# Substitutions in an antibody Fv against hemolysin 4

The target is the ricin B-type lectin domain of hemolysin 4 from Aeromonas salmonicida.

Target sequence: RPVNLQLGGFDNRCLSAGAEHGLSAVTCDETSAAQSFIYDQYGRYVSALDTRRCLDGNNLGQLQSCRLSLGQRWEWKADSDALSNLSAHQLL

Starting Fv, numbered sequentially along each chain: VH: QVQLVQSGAEVKKPGSSVKVSCKASGYTFTSHGISWVRQAPGQGLEWIGGIYLRSGKINYNAKFQGRVTITVDKSTTTAYMELSSLRSEDTAVYFCARLPPGLFPFLMNVWGQGTTVTVSS VL: DIQMTQSPSSLSASVGDRVTITCKASQSINSYLAWYQQKPGKAPKFLIEAASWLESGVPDRFSGSGSGTDFTLTISSLQPEDFATYFCQQLFNYPITFGQGTKLEIK

Co-folded model of the target and the binder:
């Protein structure tokens, strides 16, 4: 099921894909496909606009072609109330 | 209106302790964290420690380990930071800040007004 | 520990100037960087998350860029209210660390 990825600001701010798959923060809109992501069986956030594109922790400026890499795998970490990207943070 | 209101200024002698309070309002207190940061006169920001209330996890900067205690009172939505064995170099403005859940850890999106602690003989 | 080093330590500029402030991490932090603005006698104010994502209400003359170890904060057309000290903060690992600050003075 598609989800919005909410950011830590005060206003209701969500991650949105734009031109050339560029990423920015905008006011949340549950009806916007640009703000919709699917968490897949491989732990990736896949764009609902273009299912060949994934959120990549090694390049947060732009969605990247989906691949099976640690940089595209995410899990929730309750210790710090945040998503953790498997290539961006070392497990301790 | 999300707000963090801190206790008033303190003047302390070396060797004593100080306990600063941070009263939170305008949001669900237990769904966010609280961080403590200090700023010596004319200096930058130095992280002291913090707590994530959902997990109860407390982390301290090793520089302060053994001298600092962070606690919360959920019934009054108030966080506390107590620093013991004070020295003159502990003179600083002490801030609390809110740690929201989100894509990234450690973001401090709301700050208290600051509490000036002066340590002098 | 991840050290964050800002440059310059201070600068003076005129209203309307383009200003660039840099922040360098001692190791790669990907895009895990925030920027804060602090006016004299006030608490820091959150401006930018993830190196480049502006908080609501931050004027679009502010922008951030960078990934890895080198980051910049740019003010495209400086306004009088932008007089402040600017800090970067890594969002990557414990202990939480900040840059030492860049003081921006308006002529």
């Amino acid at each position: 099921r598609p989800v919005n990825l909410q950011l830590g600001g005060f206003d209701n701010r969500c991650l949105s894909a734009g031109a050339e798959h560029g990423l920015s923060a905008v006011t949340c809109d549950e009806t916007s496909a640009a703000q919709s992501f699917i968490y897949d069986q491989y732990g990736r956030y896949v764009s609902a606009l273009d299912t060949r594109r994934c959120l990549d922790g090694n390049n947060l400026g732009q969605l990247q072609s989906c691949r099976l890499s640690l940089g595209q795998r995410w899990e929730w970490k309750a210790d710090s109330d945040a998503l953790s990207n498997l290539s961006a943070h070392q497990l301790l | 209106q999300v707000q963090l209101v801190q206790s008033g200024a303190e003047v302390k002698k070396p060797g004593s302790s100080v306990k600063v309070s941070c009263k939170a309002s305008g949001y669900t207190f237990t769904s966010h964290g609280i961080s403590w940061v200090r700023q010596a006169p004319g200096q930058g920001l130095e992280w002291i420690g913090g707590i994530y209330l959902r997990s109860g996890k407390i982390n301290y900067n090793a520089k302060f380990q053994g001298r600092v205690t962070i606690t919360v009172d959920k019934s009054t939505t108030t966080a506390y930071m107590e620093l013991s064995s004070l020295r003159s170099e502990d003179t600083a403005v002490y801030f609390c800040a809110r740690l929201p859940p989100g894509l990234f850890p450690f973001l401090m999106n709301v700050w208290g007004q600051g509490t000036t602690v002066t340590v002098s003989s | 520990d991840i050290q964050m080093t800002q440059s310059p330590s201070s600068l003076s500029a005129s209203v309307g100037d383009r200003v660039t402030i840099t922040c360098k991490a001692s190791q790669s932090i990907n895009s895990y960087l925030a920027w804060y603005q602090q006016k004299p006698g006030k608490a820091p104010k959150f401006l930018i998350e993830a190196a480049s994502w502006l908080e609501s209400g931050v004027p679009d003359r502010f922008s951030g860029s960078g990934s890895g170890t080198d980051f910049t904060l740019t003010i495209s057309s400086l306004q009088p209210e932008d007089f402040a000290t600017y800090f970067c903060q890594q969002l990557f690992n414990y202990p939480i660390t900040f840059g030492q600050g860049t003081k921006l003075e308006i002529k």

All structures and changes in binding described here are computed predictions, not measurements.

## 1. Heavy P105I/N109L

In the prediction, heavy P105I/N109L seems to hurt binding. In the starting design, heavy Pro105 rests against target Ala82, and heavy Asn109 hydrogen bonds to the backbone of target Gly8. Isoleucine lacks proline's constraining ring, and leucine's side chain cannot hydrogen bond. The variant has no reliable pose, and neither substitution can be singled out.

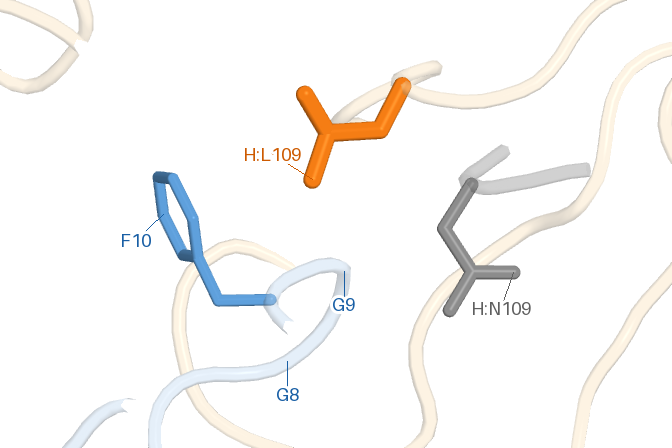
Heavy N109L beside target Gly8, Gly9 and Phe10, with the old side chain gray, the new one orange and target residues blue. Throughout, dashed lines are the polar contacts of just the one model drawn; the text goes by what most predictions agree on, which may be fewer bonds.

## 2. Heavy N109S

Once heavy N109S is in the sequence, affinity is expected to be lower. Serine is polar but shorter than asparagine, so it may not reach the backbone of target Gly8, though the pose is too uncertain to tell. The start remains the working design.

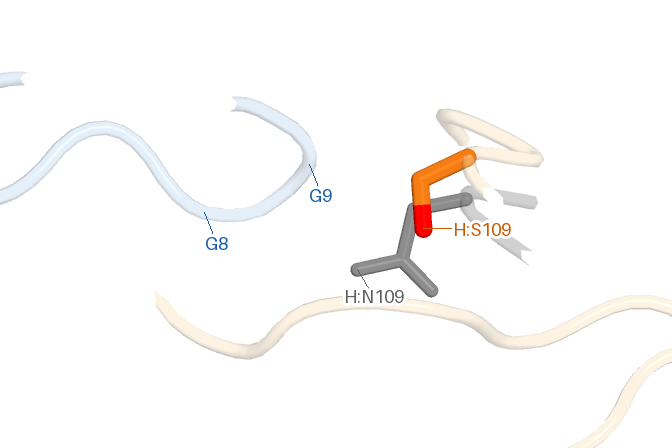
Heavy N109S near target Gly8 and Gly9.

## 3. Heavy Y52I

The predicted effect of heavy Y52I on binding is strongly favorable. This CDR-H2 tyrosine lies against target Asp79, Ser80 and Asp81, and isoleucine keeps the last two contacts. Heavy Ser55 takes over at target Asp79, adding a hydrogen bond to its backbone, so the smaller residue may let the loop settle closer. Heavy Leu103 also trades target Leu7 for Trp74. Y52I enters the working design.

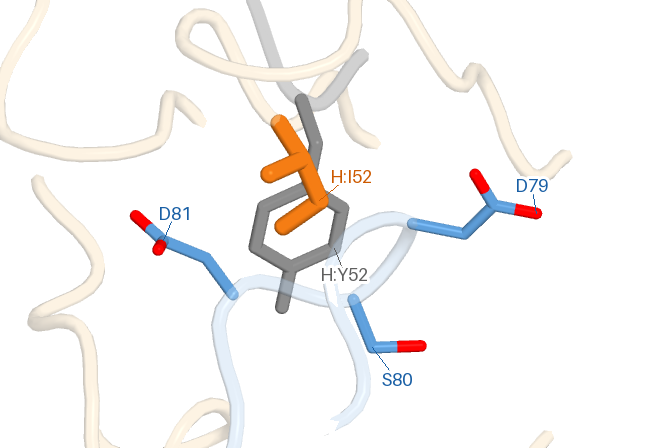
Heavy Y52I with target Asp79, Ser80 and Asp81.

## 4. Light Y32Q

For light Y32Q, binding is expected to fall sharply. In CDR-L1, the tyrosine spans target Leu60 and Ala88, whereas glutamine finds no lasting partner. The pose shifts, and heavy Ser55 loses its bond to target Asp79. The broad ring probably helps orient the whole Fv, and it stays.

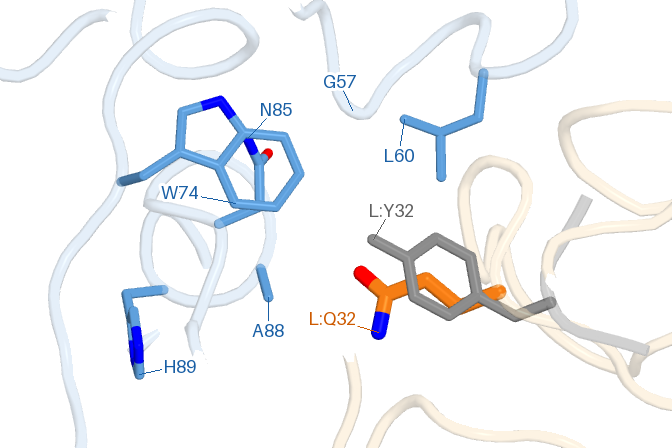
Light Y32Q among target residues including Leu60, Ala88 and His89.

## 5. Heavy G102F/light E49H

In silico, the affinity of heavy G102F/light E49H drops far below that of the working design. Heavy Gly102 in CDR-H3 makes backbone-to-backbone hydrogen bonds with target Asp81 and Leu83, while light Glu49, a framework residue, bonds to the backbone of target Gly8. A phenyl ring could obstruct the close backbone pairing, but with two changes and no dependable pose, the cause is unresolved.

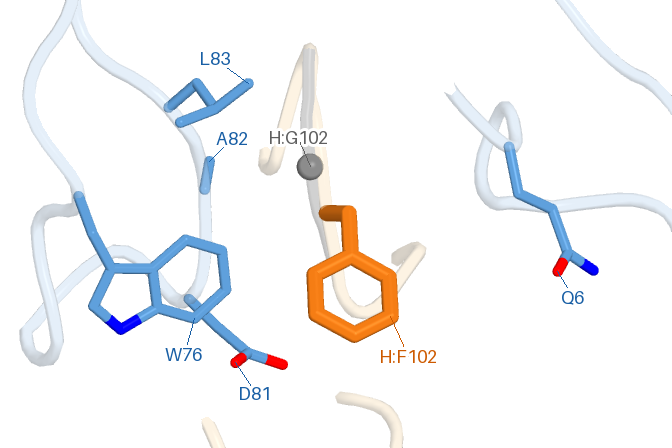
Heavy G102F near target Trp76, Asp81, Ala82 and Leu83.

## 6. Heavy I52Q/G102L

As modelled, heavy I52Q/G102L seems to hurt binding badly. Glutamine replaces the isoleucine beside target Ser80 and Asp81, and leucine adds bulk where heavy Gly102 pairs with the target backbone. No convincing complex emerges. Both variants that replace this glycine fare poorly, suggesting little room for a side chain.

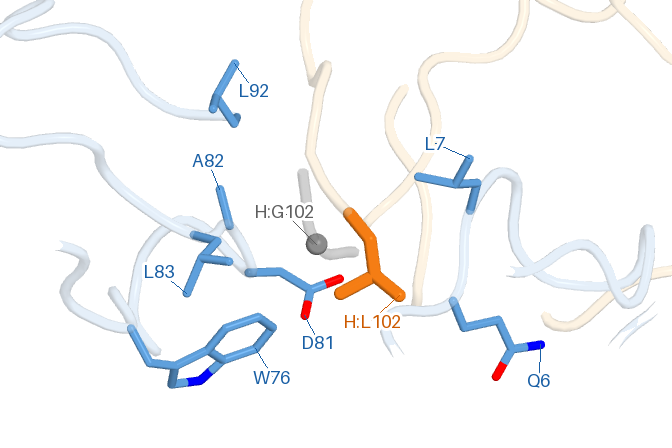
Heavy G102L with nearby target residues, including Trp76, Asp81 and Leu83.

## 7. Heavy P101Y

With heavy P101Y in place, predicted affinity is lower. The CDR-H3 proline touches target Asp81, and tyrosine keeps that contact while reaching target Trp76. Other contacts form too, but heavy Ser55 loses its hydrogen bond to target Asp79, and light Phe46 leaves target Gly9. The added packing may not repay the loss of proline's hold on loop shape.

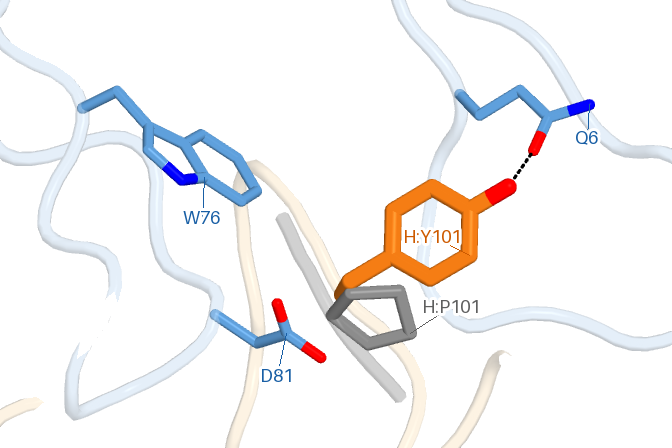
Heavy P101Y beside target Gln6, Trp76 and Asp81.

## 8. Heavy I52Q

On its own, heavy I52Q has a favorable computed effect on binding. Glutamine only grazes target Ser80 and Asp81, where isoleucine packs, but its amide may suit this polar patch better. The gain could also be indirect: heavy His32 now bonds to the backbone of target Gly8, and heavy Asn109 switches from that backbone to target Asp11. I52Q is carried forward, and its result points to G102L as the liability in variant 6.

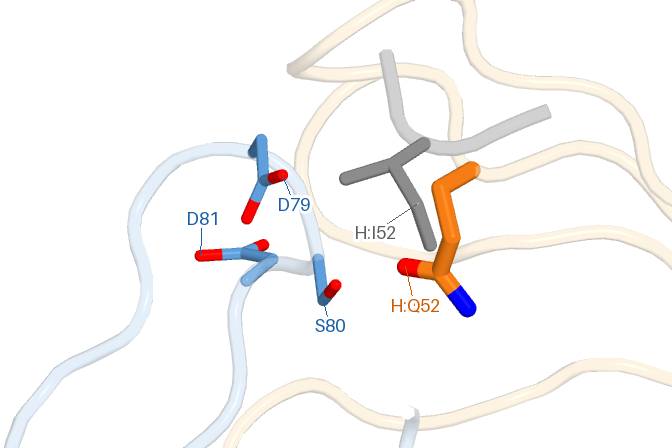
Heavy I52Q next to target Asp79, Ser80 and Asp81.

## 9. Heavy L103N/F104Y

For heavy L103N/F104Y, a steep fall in binding is predicted. In the working design, heavy Leu103 nestles against target Trp74 and Leu83, and heavy Phe104 meets target Leu60. Both substitutions bring polar groups to these hydrophobic contacts, where shedding water is probably costly. The variant cannot be placed with confidence, and each change's share is unknown.

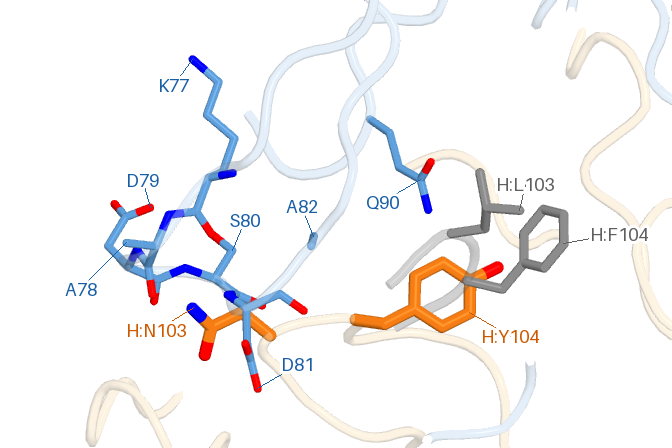
Heavy L103N/F104Y laid onto the earlier design's pose, with target Lys77 through Ala82 and Gln90.

## 10. Heavy L103R

In silico, the heavy L103R variant's affinity declines greatly relative to the working design. No trustworthy pose is found, but a long, charged arginine is a plausible mismatch for target Trp74 and Leu83. Made alone, this substitution supports a need for nonpolar packing here.

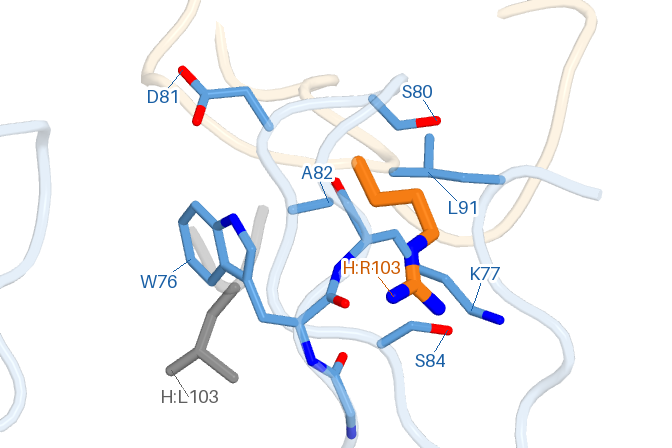
Heavy L103R overlaid on the earlier design's pose, near target Trp76, Lys77, Asp81 and Ala82.

## 11. Heavy F106L/light F92H

Heavy F106L/light F92H seems, by prediction, to help binding. In CDR-L3, light Phe92 leans on target Ala88, and histidine instead hydrogen bonds to that residue's backbone. Heavy position 106 stays peripheral, brushing target Leu91 before and Leu92 after. The new bond is a plausible source of the gain, but neither substitution is tested alone. Both join the working design.

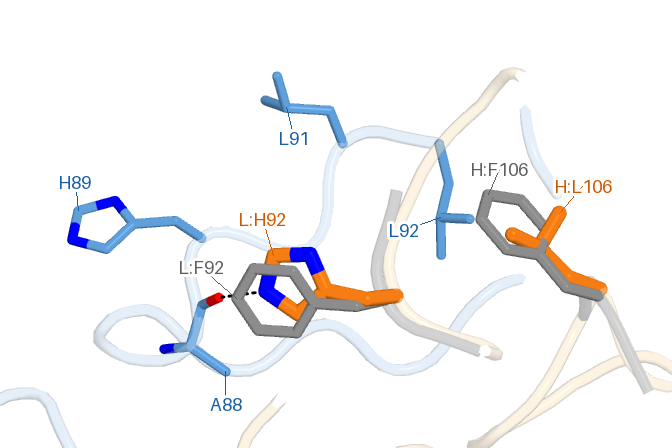
Light F92H and heavy F106L with target Ala88, His89, Leu91 and Leu92.

## 12. Light S31L

Once light S31L is introduced, affinity is expected to be much lower. This CDR-L1 serine sits against target Leu60 and hydrogen bonds to its backbone. Leucine might seem a natural partner for another leucine, but it removes the hydroxyl and may crowd the site. The variant yields no clear binding mode.

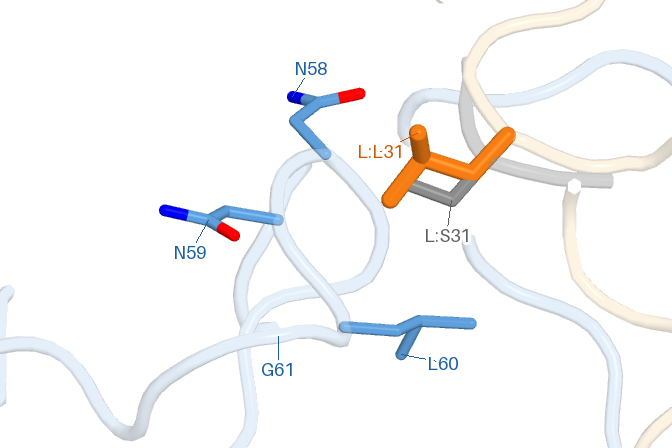
Light S31L beside target Asn58, Asn59, Leu60 and Gly61.

## 13. Light W53I

The modelled effect of light W53I on binding is strongly unfavorable. The CDR-L2 tryptophan covers target Leu7, Leu15, Leu23, Ser24 and Leu60, and bonds to the backbone of the last. Isoleucine reaches only target Ala25, while light Glu49 and Leu54 lose their polar links to target Arg13. Hydrophobicity alone apparently cannot replace the indole's breadth and hydrogen bond donor.

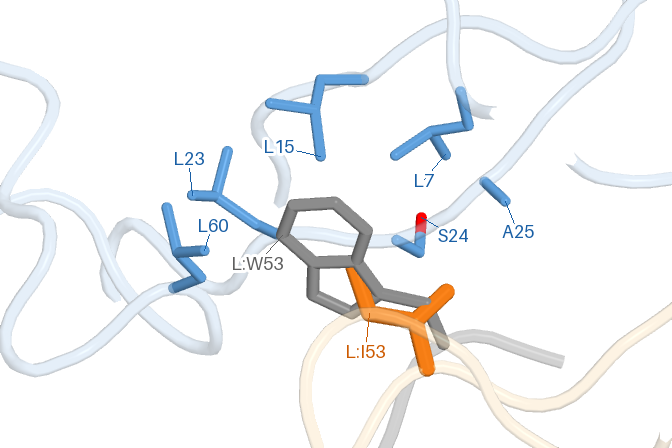
Light W53I amid target Leu7, Leu15, Leu23, Ser24, Ala25 and Leu60.

## 14. Heavy P105E

For heavy P105E, binding is expected to fall a long way. Proline offers target Ala82 a compact, nonpolar surface and restricts the CDR-H3 backbone. Glutamate brings charge and flexibility, and leaves the pose undetermined. Losing the ring could matter both here and with isoleucine in variant 1.

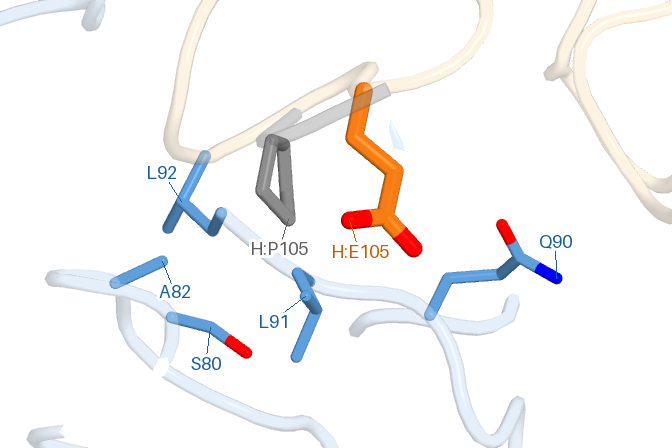
Heavy P105E near target Ser80, Ala82 and Gln90 through Leu92.

## 15. Heavy S55D/light N93G

In silico, heavy S55D/light N93G has far weaker affinity than the working design. Heavy Ser55 bonds to the backbone of target Asp79, and light Asn93 contacts target Leu91. Aspartate would put like charges together and remove a hydrogen bond donor, while glycine would give up side-chain packing. Either could be responsible, and there is no credible pose to inspect.

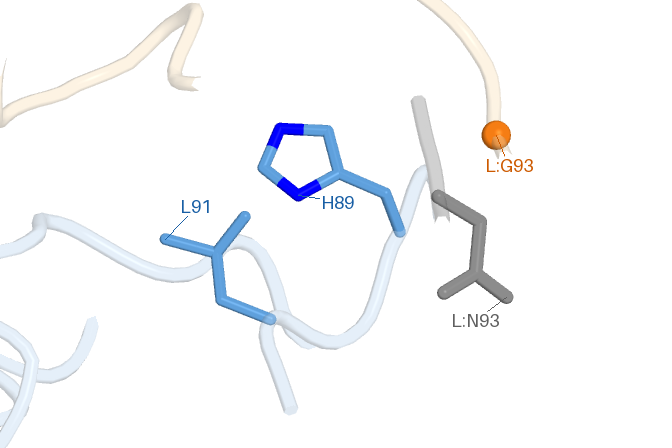
Light N93G with target His89 and Leu91.

## 16. Heavy P101Y

Made on the current working design, heavy P101Y seems to hurt predicted binding severely. Both proline and tyrosine contact target Gly9 and Asp81, so local packing does not explain the drop. Farther away, light Glu49 loses its salt bridge to target Arg13. As in variant 7, replacing the proline may disturb the fit elsewhere.

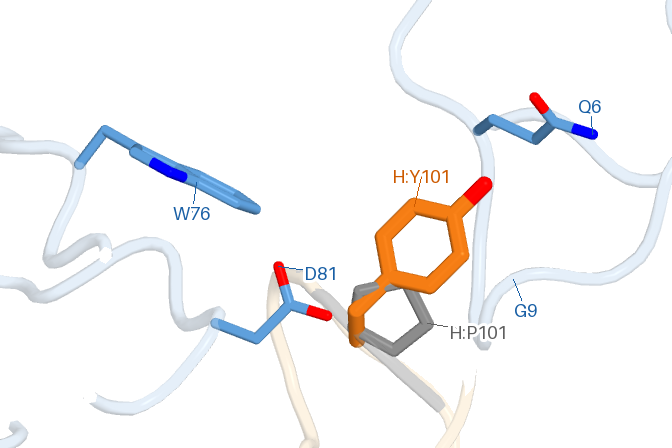
Heavy P101Y among target Gln6, Gly9, Trp76 and Asp81.

## 17. Heavy Q52G

With heavy Q52G in the sequence, computed affinity is much lower. In the working design glutamine now rests on target Ser80, whereas glycine makes no consistent contact. Light Glu55 also ends up near the like-charged target Asp11, and light Asn30 loses its bond to target Asn58. Smaller is therefore not always better here, perhaps because glycine loosens CDR-H2.

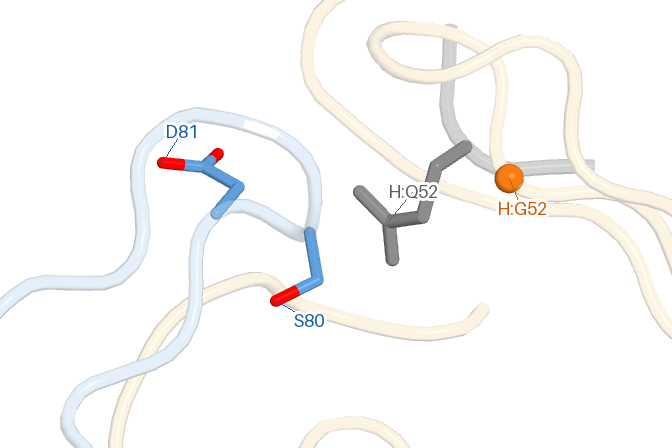
Heavy Q52G beside target Ser80 and Asp81.

## 18. Heavy F104H

The predicted effect of heavy F104H on binding is highly unfavorable. Phenylalanine presents a nonpolar face to target Leu60. Histidine's smaller, more polar ring probably serves that contact poorly, although no well-defined complex is available to confirm this.

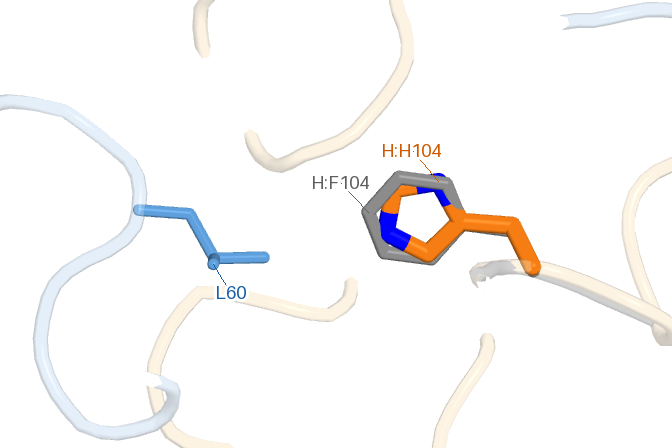
Heavy F104H next to target Leu60.

## The resulting design

The best design is variant 11, which carries heavy Y52Q/F106L and light F92H relative to the start and is predicted to bind far better than it.

Final sequences: VH: QVQLVQSGAEVKKPGSSVKVSCKASGYTFTSHGISWVRQAPGQGLEWIGGIQLRSGKINYNAKFQGRVTITVDKSTTTAYMELSSLRSEDTAVYFCARLPPGLFPLLMNVWGQGTTVTVSS VL: DIQMTQSPSSLSASVGDRVTITCKASQSINSYLAWYQQKPGKAPKFLIEAASWLESGVPDRFSGSGSGTDFTLTISSLQPEDFATYFCQQLHNYPITFGQGTKLEIK

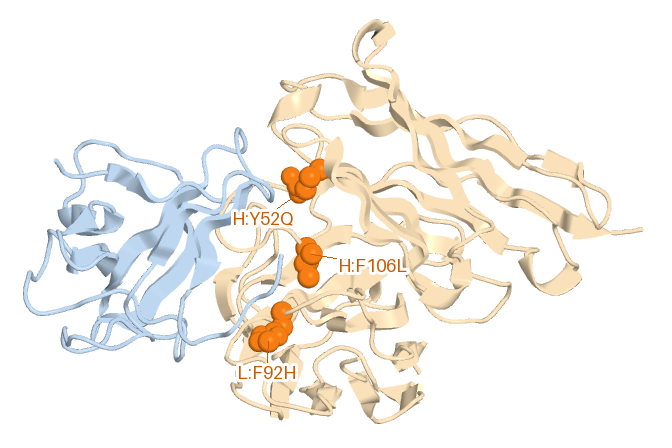
The whole final complex, with the target pale blue, the binder pale orange and side chains that differ from the start as orange spheres.

## What this target wants from a binder

The predictions favor a CDR-H3 that pairs its backbone with target Asp81 and Leu83 through heavy Gly102, with prolines at heavy 101 and 105. They also favor nonpolar side chains in this loop: heavy Leu103 against target Trp74 and Leu83, and heavy Phe104 against target Leu60.

On the light chain, they favor large aromatics, with Trp53 over the target's leucine-rich patch and Tyr32 between target Leu60 and Ala88, alongside a small hydrogen-bonding Ser31.

Along the target's polar loops, the preferred residues are glutamine at heavy 52, ahead of isoleucine and then tyrosine, and asparagine at heavy 109. Heavy Ser55 and light His92 bond to the target backbone and look useful, though both are tested only in paired substitutions.

The predictions argue against bulk at heavy 101, heavy 102 or light 31, polar or charged groups at heavy 103 to 105, glycine at heavy 52, and loss of the ring at light 32 or 53.